Designing an antibody against bacterial PC4

The target is the bacterial Transcriptional Coactivator p15 (PC4): MTDIKRNDTEIVRVSKREYKGHEFIDLRIYYQDDEGDYKPTKKGITINPKLVDELIDALKKEKDSAPEKE

The starting antibody Fv, with each chain numbered sequentially, is: VH: QVQLVQSGAEVKKPGASVKVSCKASGYTFTKYFIHWVRQAPGQGLEWMGRILTKNGETKYAPRLQDRVTMTRDTSTSTVYMELSSLRSEDTAVYYCARNEKNSPRYWGQGTTVTVSS VL: DVVMTQSPLSLPVTLGQPASISCKSSQSLFAGYIKNRLNWFQQRPGQSPRRLIYWASKRDSGVPDRFSGSGSGTDFTLKISRVEAEDVGVYYCMQNLNFPFTFGQGTRLEIK

A model of the two together, with the target as the first chain:
């Protein structure tokens, strides 16, 4: 489980999770609540572990790309 | 009813320390950060830092980090802010405020600290 | 530090007329997944500050609906649709995206 800082009050948490025998990778925005605990938001994606290498390649390609037209 | 009651006014000399108390009531003390904010006479607001009352974890404004200490006592539902090596520019009203949505929401009445030679 | 710049610094207004206060940040406050980490506070003469608005546009409970917040990114506005005598005071914006949290210098609203 790895937390990537978005700003001083929010993170992206990357974690491997399991549900009913199926493994998945969750990438999700967490926020620090009034109690100081990081809570998940509804903003995130789950990805099949077999697709992770393809996601990594896509991220590397986009890192230095020009923005898409709106 | 959320209420924060602060200790009384203080007069200090340069180089001394001051410790301001903030007693909380009307909510579960250990479930919220407490912010400290000060206001010099005729001036705006300056965020000093915050403390998580659950475990005492603090975050201080960098300008004050070497001189400010925030603590809490869960048995009395009280937060303390101590500022050391006082200077004339530390003359201000000091507020505690309970957090909501990462921002000061419920404010104490303020404590005037005067630093004069 | 994120610098918050308010304008105007002094705002004389006739009772019943609208008022508008600008707040600009040195960095974008659009963070997380759509929320702007921008707050508005009112400080009446002799009183502690009171939060009016959080997340740029959300009123706290008990705040009259004549107060509204808008804006995104670096440019934010507080509007009072019809100024009342009780609205006299100083208004501050504050960013709460990155430490240290920082306030604007304040806008003094007065009835002329």
């Amino acid at each position: 489980m790895t937390d990537i800082k978005r700003n001083d009050t929010e993170i992206v948490r990357v974690s491997k999770r399991e549900y009913k025998g199926h493994e998945f990778i969750d990438l999700r925005i967490y926020y620090q609540d009034d109690e100081g605990d990081y809570k998940p938001t509804k903003k995130g994606i789950t990805i099949n572990p077999k697709l992770v290498d393809e996601l990594i390649d896509a991220l590397k390609k986009e890192k230095d790309s020009a923005p898409e037209k709106e | 009813q959320v209420q924060l009651v602060q200790s009384g006014a203080e007069v200090k000399k340069p180089g001394a320390s001051v410790k301001v108390s903030c007693k909380a009531s009307g909510y579960t003390f250990t479930k919220y950060f407490i912010h400290w904010v000060r206001q010099a006479p005729g001036q705006g607001l300056e965020w000093m830092g915050r403390i998580l009352t659950k475990n005492g974890e603090t975050k201080y404004a960098p300008r004050l980090q070497d001189r400010v200490t925030m603590t809490r006592d869960t048995s009395t539902s009280t937060v303390y802010m101590e500022l050391s090596s006082l200077r004339s520019e530390d003359t201000a009203v000091y507020y505690c405020a309970r957090n909501e949505k990462n921002s000061p929401r419920y404010w104490g009445q303020g404590t005037t600290v005067t630093v004069s030679s | 530090d994120v610098v918050m710049t308010q304008s105007p610094l002094s705002l004389p207004v006739t009772l019943g007329q609208p008022a508008s206060i600008s707040c600009k940040s040195s960095q974008s406050l659009f963070a997380g997944y759509i929320k702007n980490r921008l707050n508005w506070f009112q400080q009446r003469p002799g009183q502690s500050p009171r939060r009016l608005i959080y997340w740029a546009s959300k009123r706290d409970s008990g705040v009259p609906d004549r107060f509204s917040g808008s804006g995104s990114g670096t440019d934010f506005t507080l509007k009072i649709s019809r100024v009342e005598a009780e609205d006299v005071g100083v208004y501050y914006c504050m960013q709460n995206l990155n430490f240290p949290f920082t306030f604007g210098q304040g806008t003094r609203l007065e009835i002329k």

All structures and effects on binding described here are computed predictions, not laboratory measurements.

Does light F99L make the antibody less effective at binding, as modelled? No, it is about equally effective. In CDR-L3, leucine rests against the target's loop residue Asp8 as phenylalanine did, but loses the backbone hydrogen bond to it. Other bonds are traded too, with heavy Arg50 and Asn102 shifting from target Gln32 to Asp8, so gains may offset losses. The starting design remains the incumbent, the best so far.

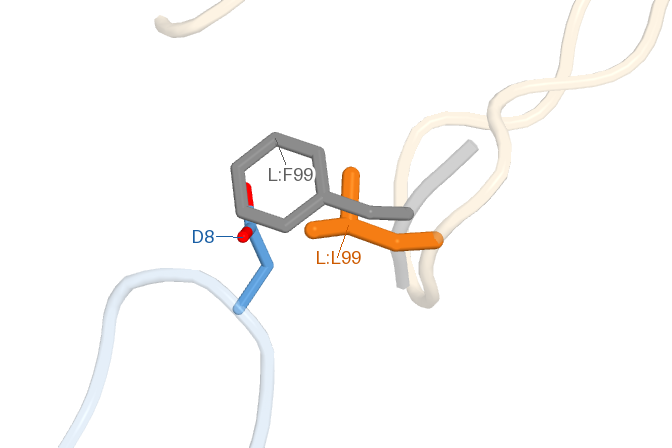
Light F99L beside target Asp8, with the old side chain gray, the new one orange and the target blue. These views use one predicted model apiece and draw its polar contacts as dashes; the text counts only contacts that most of the models share.

How does heavy N102H change predicted affinity? It probably leaves it unchanged. This CDR-H3 histidine keeps asparagine's hydrogen bond to the backbone of target Gln32 and adds packing against target Thr9 and Gln32. CDR-L1 gains bonds to target Glu10, but heavy Arg50 and light Asn98 lose contacts, apparently an even exchange. The mutation is set aside.

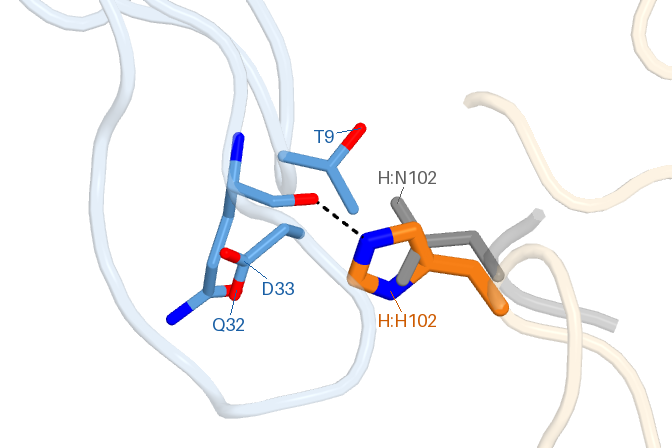
Heavy N102H with target Thr9, Gln32 and Asp33.

Could light N98Y give the antibody a tighter predicted hold? No, the hold stays similar. The CDR-L3 asparagine lies against target Asp8 and hydrogen-bonds to its backbone, whereas tyrosine only grazes target Asn7 and Asp8. Those asparagine contacts seem to contribute little, and the incumbent stands.

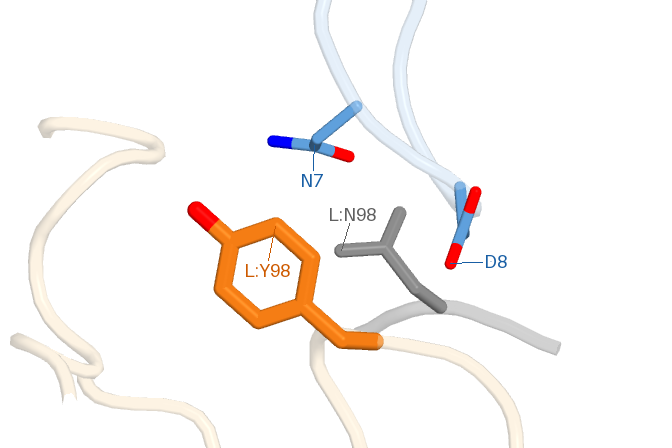
Light N98Y with target Asn7 and Asp8.

Is the heavy N99S/light N98S variant expected to be a stronger binder? No, it is predicted to bind about as well. Heavy Asn99, in CDR-H3, gives up its hydrogen bond to target Asp34, and light Asn98 gives up its bond to target Asp8. The shorter serines scarcely reach these loop residues, suggesting that neither bond is essential. Neither mutation is kept.

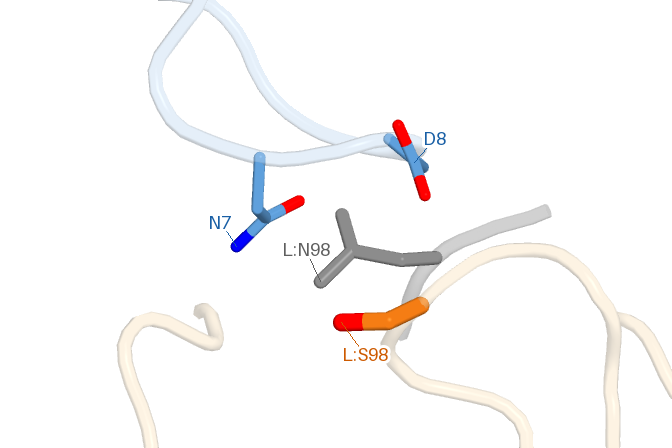
Light N98S with target Asn7 and Asp8.

Suppose you are deciding whether to order heavy K54E/light Y33W: is it predicted to bind better or worse than the incumbent? Worse, so it is dropped. Heavy Lys54, in CDR-H2, forms a salt bridge with target Asp37 and bonds to the backbone of target Glu35, while light Tyr33, in CDR-L1, lies against target Thr41 and Lys43. The variant cannot be placed reliably on the target. Glutamate may be repelled by the acidic patch, or tryptophan may be too bulky, but this step cannot separate the two.

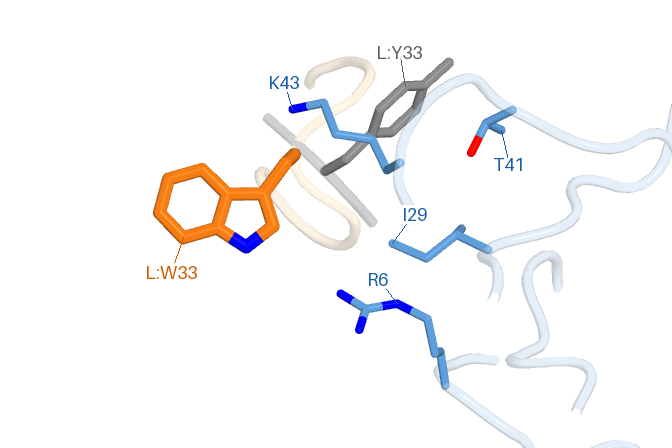
Light Y33W with target Arg6, Ile29, Thr41 and Lys43.

Does heavy R50L make modelled binding less effective? No, it is about equally effective. The CDR-H2 arginine hydrogen-bonds to Gln32 on a target strand, while leucine finds no lasting partner. Heavy Lys54 and Asn102 also lose bonds, but new backbone bonds from heavy Lys31 and Phe33 to target Glu35 and Asp34 may compensate. Arginine stays.

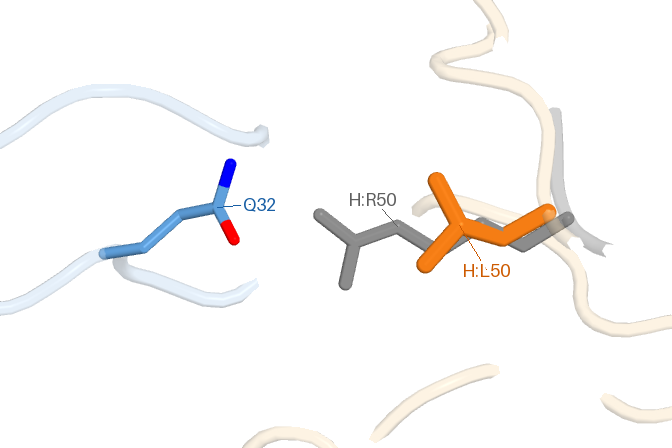
Heavy R50L with target Gln32.

How does light Y33D change predicted affinity? It probably raises it, and the variant becomes the incumbent. Aspartate keeps tyrosine's contact with target Thr41, loses the one with target Lys43 and sits near the like-charged target Glu10. These local changes do not explain the gain. It may come from CDR-L3, where light Leu97 gains a backbone hydrogen bond to target Thr9 and light Phe101 settles against the same residue.

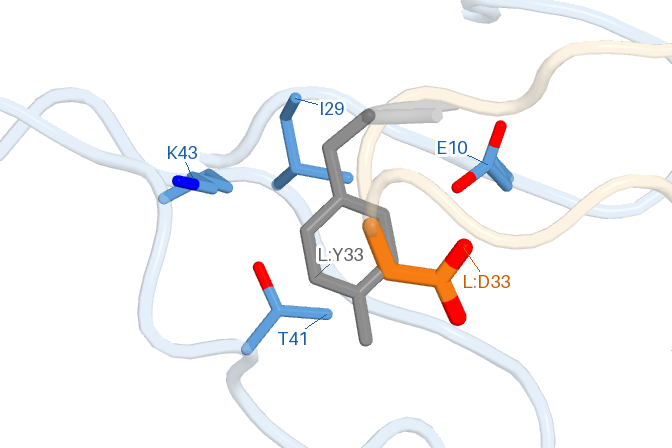
Light Y33D with target Glu10, Ile29, Thr41 and Lys43.

Could light F99L tighten the predicted hold of this new incumbent? No, it loosens it, and phenylalanine stays. Light Phe99 still packs against target Asp8 and bonds to it through the backbone, but the leucine variant yields no trustworthy structure to compare. Since the same mutation was neutral earlier, its effect appears to depend on the rest of the design.

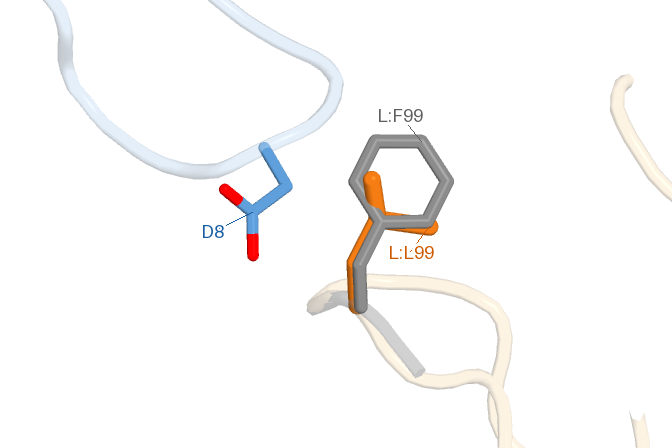
Light F99L with target Asp8.

Is heavy K54N/E100K a stronger binder in the model? No, it is predicted to bind about as well, and it is not adopted. Heavy Asn54 loses lysine's links to target Glu35 and Asp37, while CDR-H3 position 100 only brushes target Asp34 either way. Replacing a negative charge with a positive one near this acidic loop might repay the lost salt bridge.

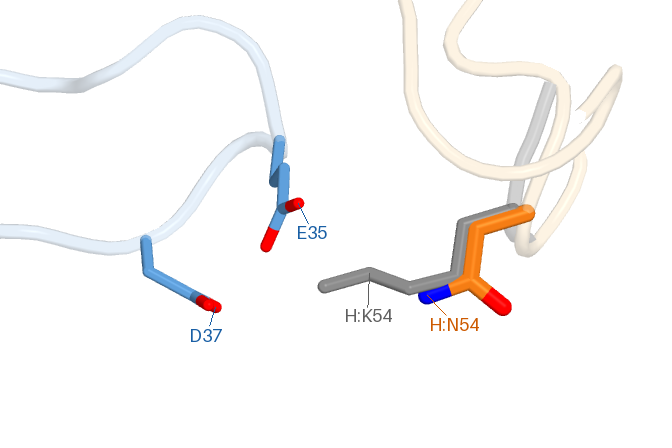
Heavy K54N with target Glu35 and Asp37.

If you ordered light G32Y, should you expect better or worse binding than the incumbent's? Worse; predicted binding drops. The CDR-L1 glycine makes a backbone hydrogen bond to target Glu10, which tyrosine exchanges for packing against the target's strand residues Arg6 and Ile29. Having no side chain may let glycine bring the backbone close enough to bond, and it is retained.

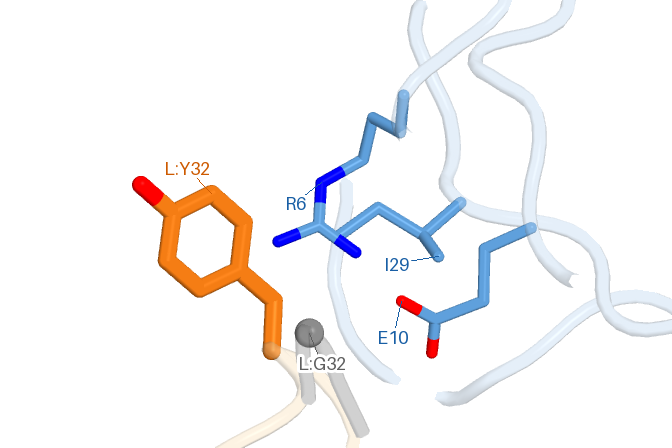
Light G32Y with target Arg6, Glu10 and Ile29.

Does heavy L52S render the antibody less effective in predicted binding? Yes, less effective, so leucine stays. This CDR-H2 leucine only skims target Glu35 and Gly36. Serine makes no stable contact, and nearby heavy Lys54 loses its bond to the backbone of target Glu35. Leucine's bulk may help position the antibody loop.

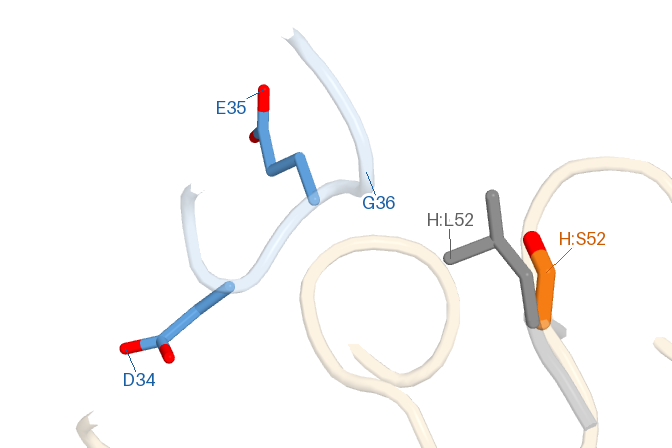
Heavy L52S with target Asp34, Glu35 and Gly36.

How does light L97H change computed affinity? It probably lowers it, and the incumbent stands. The CDR-L3 leucine sits against target Asn7 and bonds through its backbone to target Thr9. A rigid, polar ring may fit poorly here, although the modelled complex is too uncertain to show what histidine does.

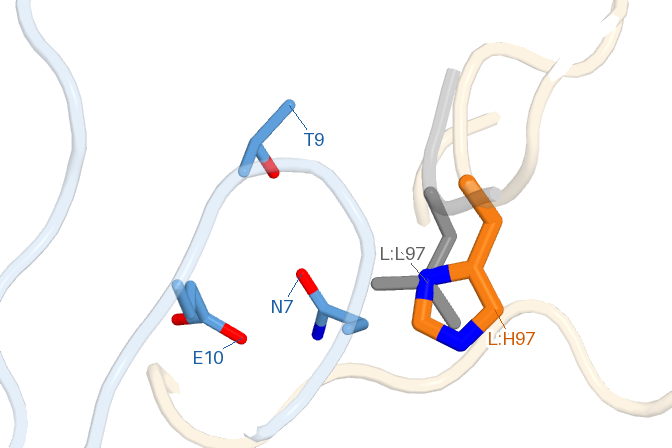
Light L97H with target Asn7, Thr9 and Glu10.

Could heavy N99P/E100R give a tighter modelled hold? Yes, a tighter one, and both mutations are carried forward. Proline replaces asparagine's hydrogen bond to target Asp34 with packing. In CDR-H1, heavy Phe33 gains a backbone-to-backbone bond with that aspartate, while heavy Lys31 loses its salt bridge to target Glu35. Arginine, like the glutamate before it, hardly touches target Asp34. Proline may stiffen CDR-H3 and arginine may suit the acidic surroundings, but this step alone credits neither.

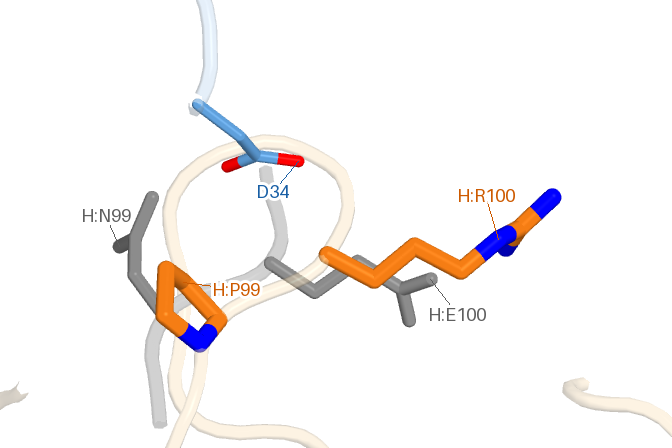
Heavy N99P/E100R with target Asp34.

Is heavy K101A/light F99S predicted to be a stronger binder? No, it comes out far weaker and is discarded. Alanine in CDR-H3 keeps lysine's backbone bond to target Asp34, and serine keeps phenylalanine's contacts with target Asp8, even adding a hydrogen bond. Heavy Lys31 regains its salt bridge. However, light Asn98 and Phe101 lose their packing against target Asp8 and Thr9, and heavy Lys59 comes near the like-charged target Lys5. Losing aromatic bulk, a positive charge near the acidic loop, or both could be responsible.

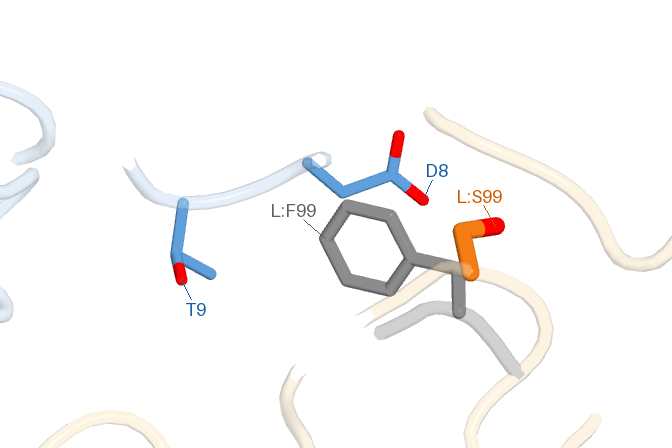
Light F99S with target Asp8 and Thr9.

You are considering an order for heavy N102L: is it expected to bind better or worse than the incumbent? Better; predicted binding improves, and the mutation is kept. Leucine gives up asparagine's bond to the backbone of target Gln32, but retains the incumbent's packing against target Asp33 and backbone bond to target Asp34. It also reaches target Tyr31, and heavy Lys31 recovers its salt bridge with target Glu35. Nonpolar contact with the tyrosine, which histidine did not make earlier, plausibly explains the gain.

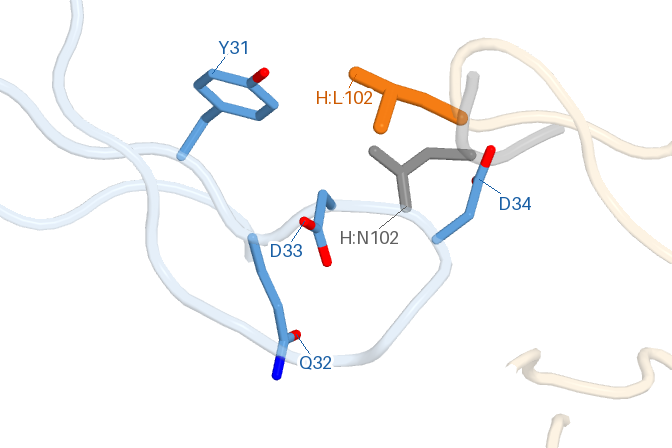
Heavy N102L with target Tyr31, Gln32, Asp33 and Asp34.

Does light L97T make predicted binding less effective? Yes, less effective, so leucine remains. Threonine preserves both the packing against target Asn7 and the backbone bond to target Thr9, leaving the loss unexplained by contacts. Together with the histidine result, it suggests a preference for leucine's shape and nonpolar surface.

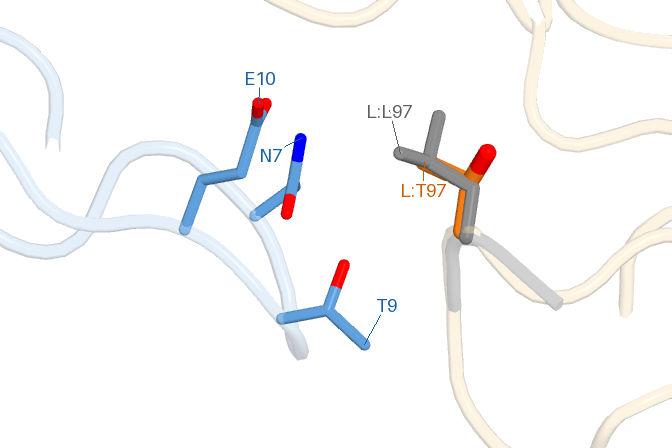
Light L97T with target Asn7, Thr9 and Glu10.

How does light I34D change modelled affinity? It probably raises it, giving a new incumbent. The CDR-L1 isoleucine merely leans on the target's loop residue Lys43, whereas aspartate forms a salt bridge with it, a likely source of the gain. Light Asp33 also escapes its closeness to target Glu10 and meets target Tyr31, while heavy Tyr32 gains contact with target Glu35.

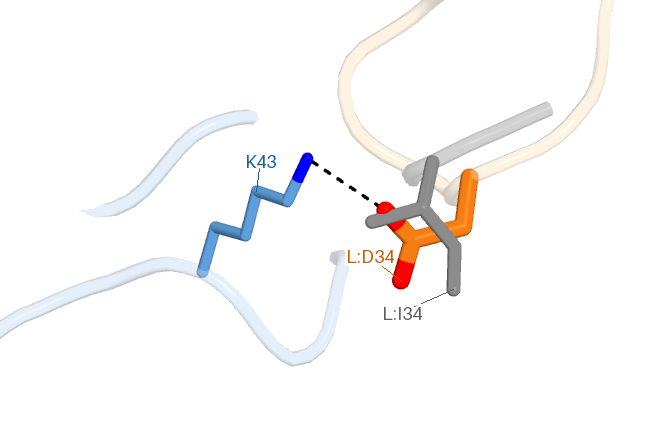
Light I34D with target Lys43.

Could heavy P99N tighten the predicted hold? No, it loosens it, and proline stays. Asparagine restores its hydrogen bond to target Asp34, but heavy Phe33 loses its backbone bond there. Packing also shifts, with heavy Leu102 leaving target Tyr31 for Gln32 and heavy Lys31 replacing heavy Tyr32 against target Glu35. Because heavy Arg100 is unchanged, this step isolates a benefit of proline, perhaps in holding its neighbours in place.

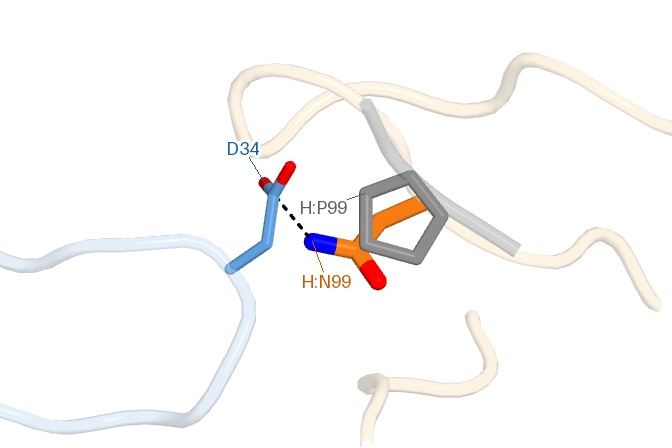
Heavy P99N with target Asp34.

The best design overall carries heavy N99P/E100R/N102L and light Y33D/I34D. It has a confidently modelled interface and is predicted to bind far better than the start.

Its sequence is: VH: QVQLVQSGAEVKKPGASVKVSCKASGYTFTKYFIHWVRQAPGQGLEWMGRILTKNGETKYAPRLQDRVTMTRDTSTSTVYMELSSLRSEDTAVYYCARPRKLSPRYWGQGTTVTVSS VL: DVVMTQSPLSLPVTLGQPASISCKSSQSLFAGDDKNRLNWFQQRPGQSPRRLIYWASKRDSGVPDRFSGSGSGTDFTLKISRVEAEDVGVYYCMQNLNFPFTFGQGTRLEIK

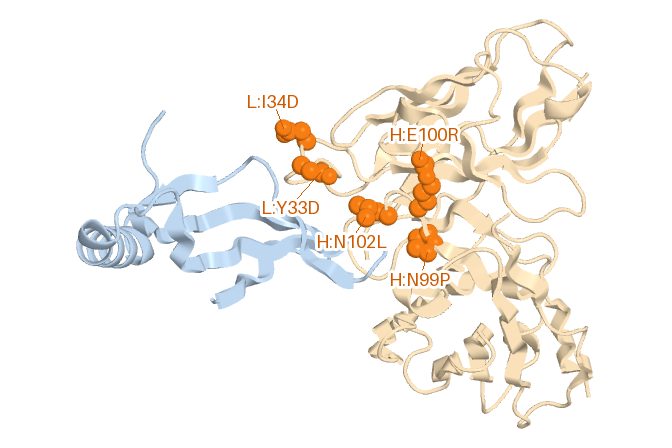
The whole final complex, with the target pale blue, the antibody pale orange and the side chains that differ from the start as orange spheres.

The predictions favor a heavy chain that fits closely around the target's largely acidic stretch from Tyr31 to Asp37. That means proline at heavy 99 and leucines at heavy 52 and 102, with the backbones of heavy Phe33, Lys101 and Leu102 bonding to target Asp34. Heavy Lys31 and Lys54 supply salt bridges, although their individual value, like that of heavy Arg100, is not isolated.

On the light chain, the predictions favor glycine at 32 to approach target Glu10, aspartate over tyrosine at 33, and aspartate at 34 to pair with target Lys43. Light Leu97, Phe99 and Phe101 provide nonpolar packing along target Asn7 to Thr9.

They weigh against bulk at light 32 and polar replacements for heavy Leu52 or light Leu97, and against the pairs heavy K54E/light Y33W and, especially, heavy K101A/light F99S. The side-chain hydrogen bonds at heavy 50, 99 and 102 and light 98 appear dispensable. In these models, the target mainly rewards close packing, backbone hydrogen bonds and well-placed charge.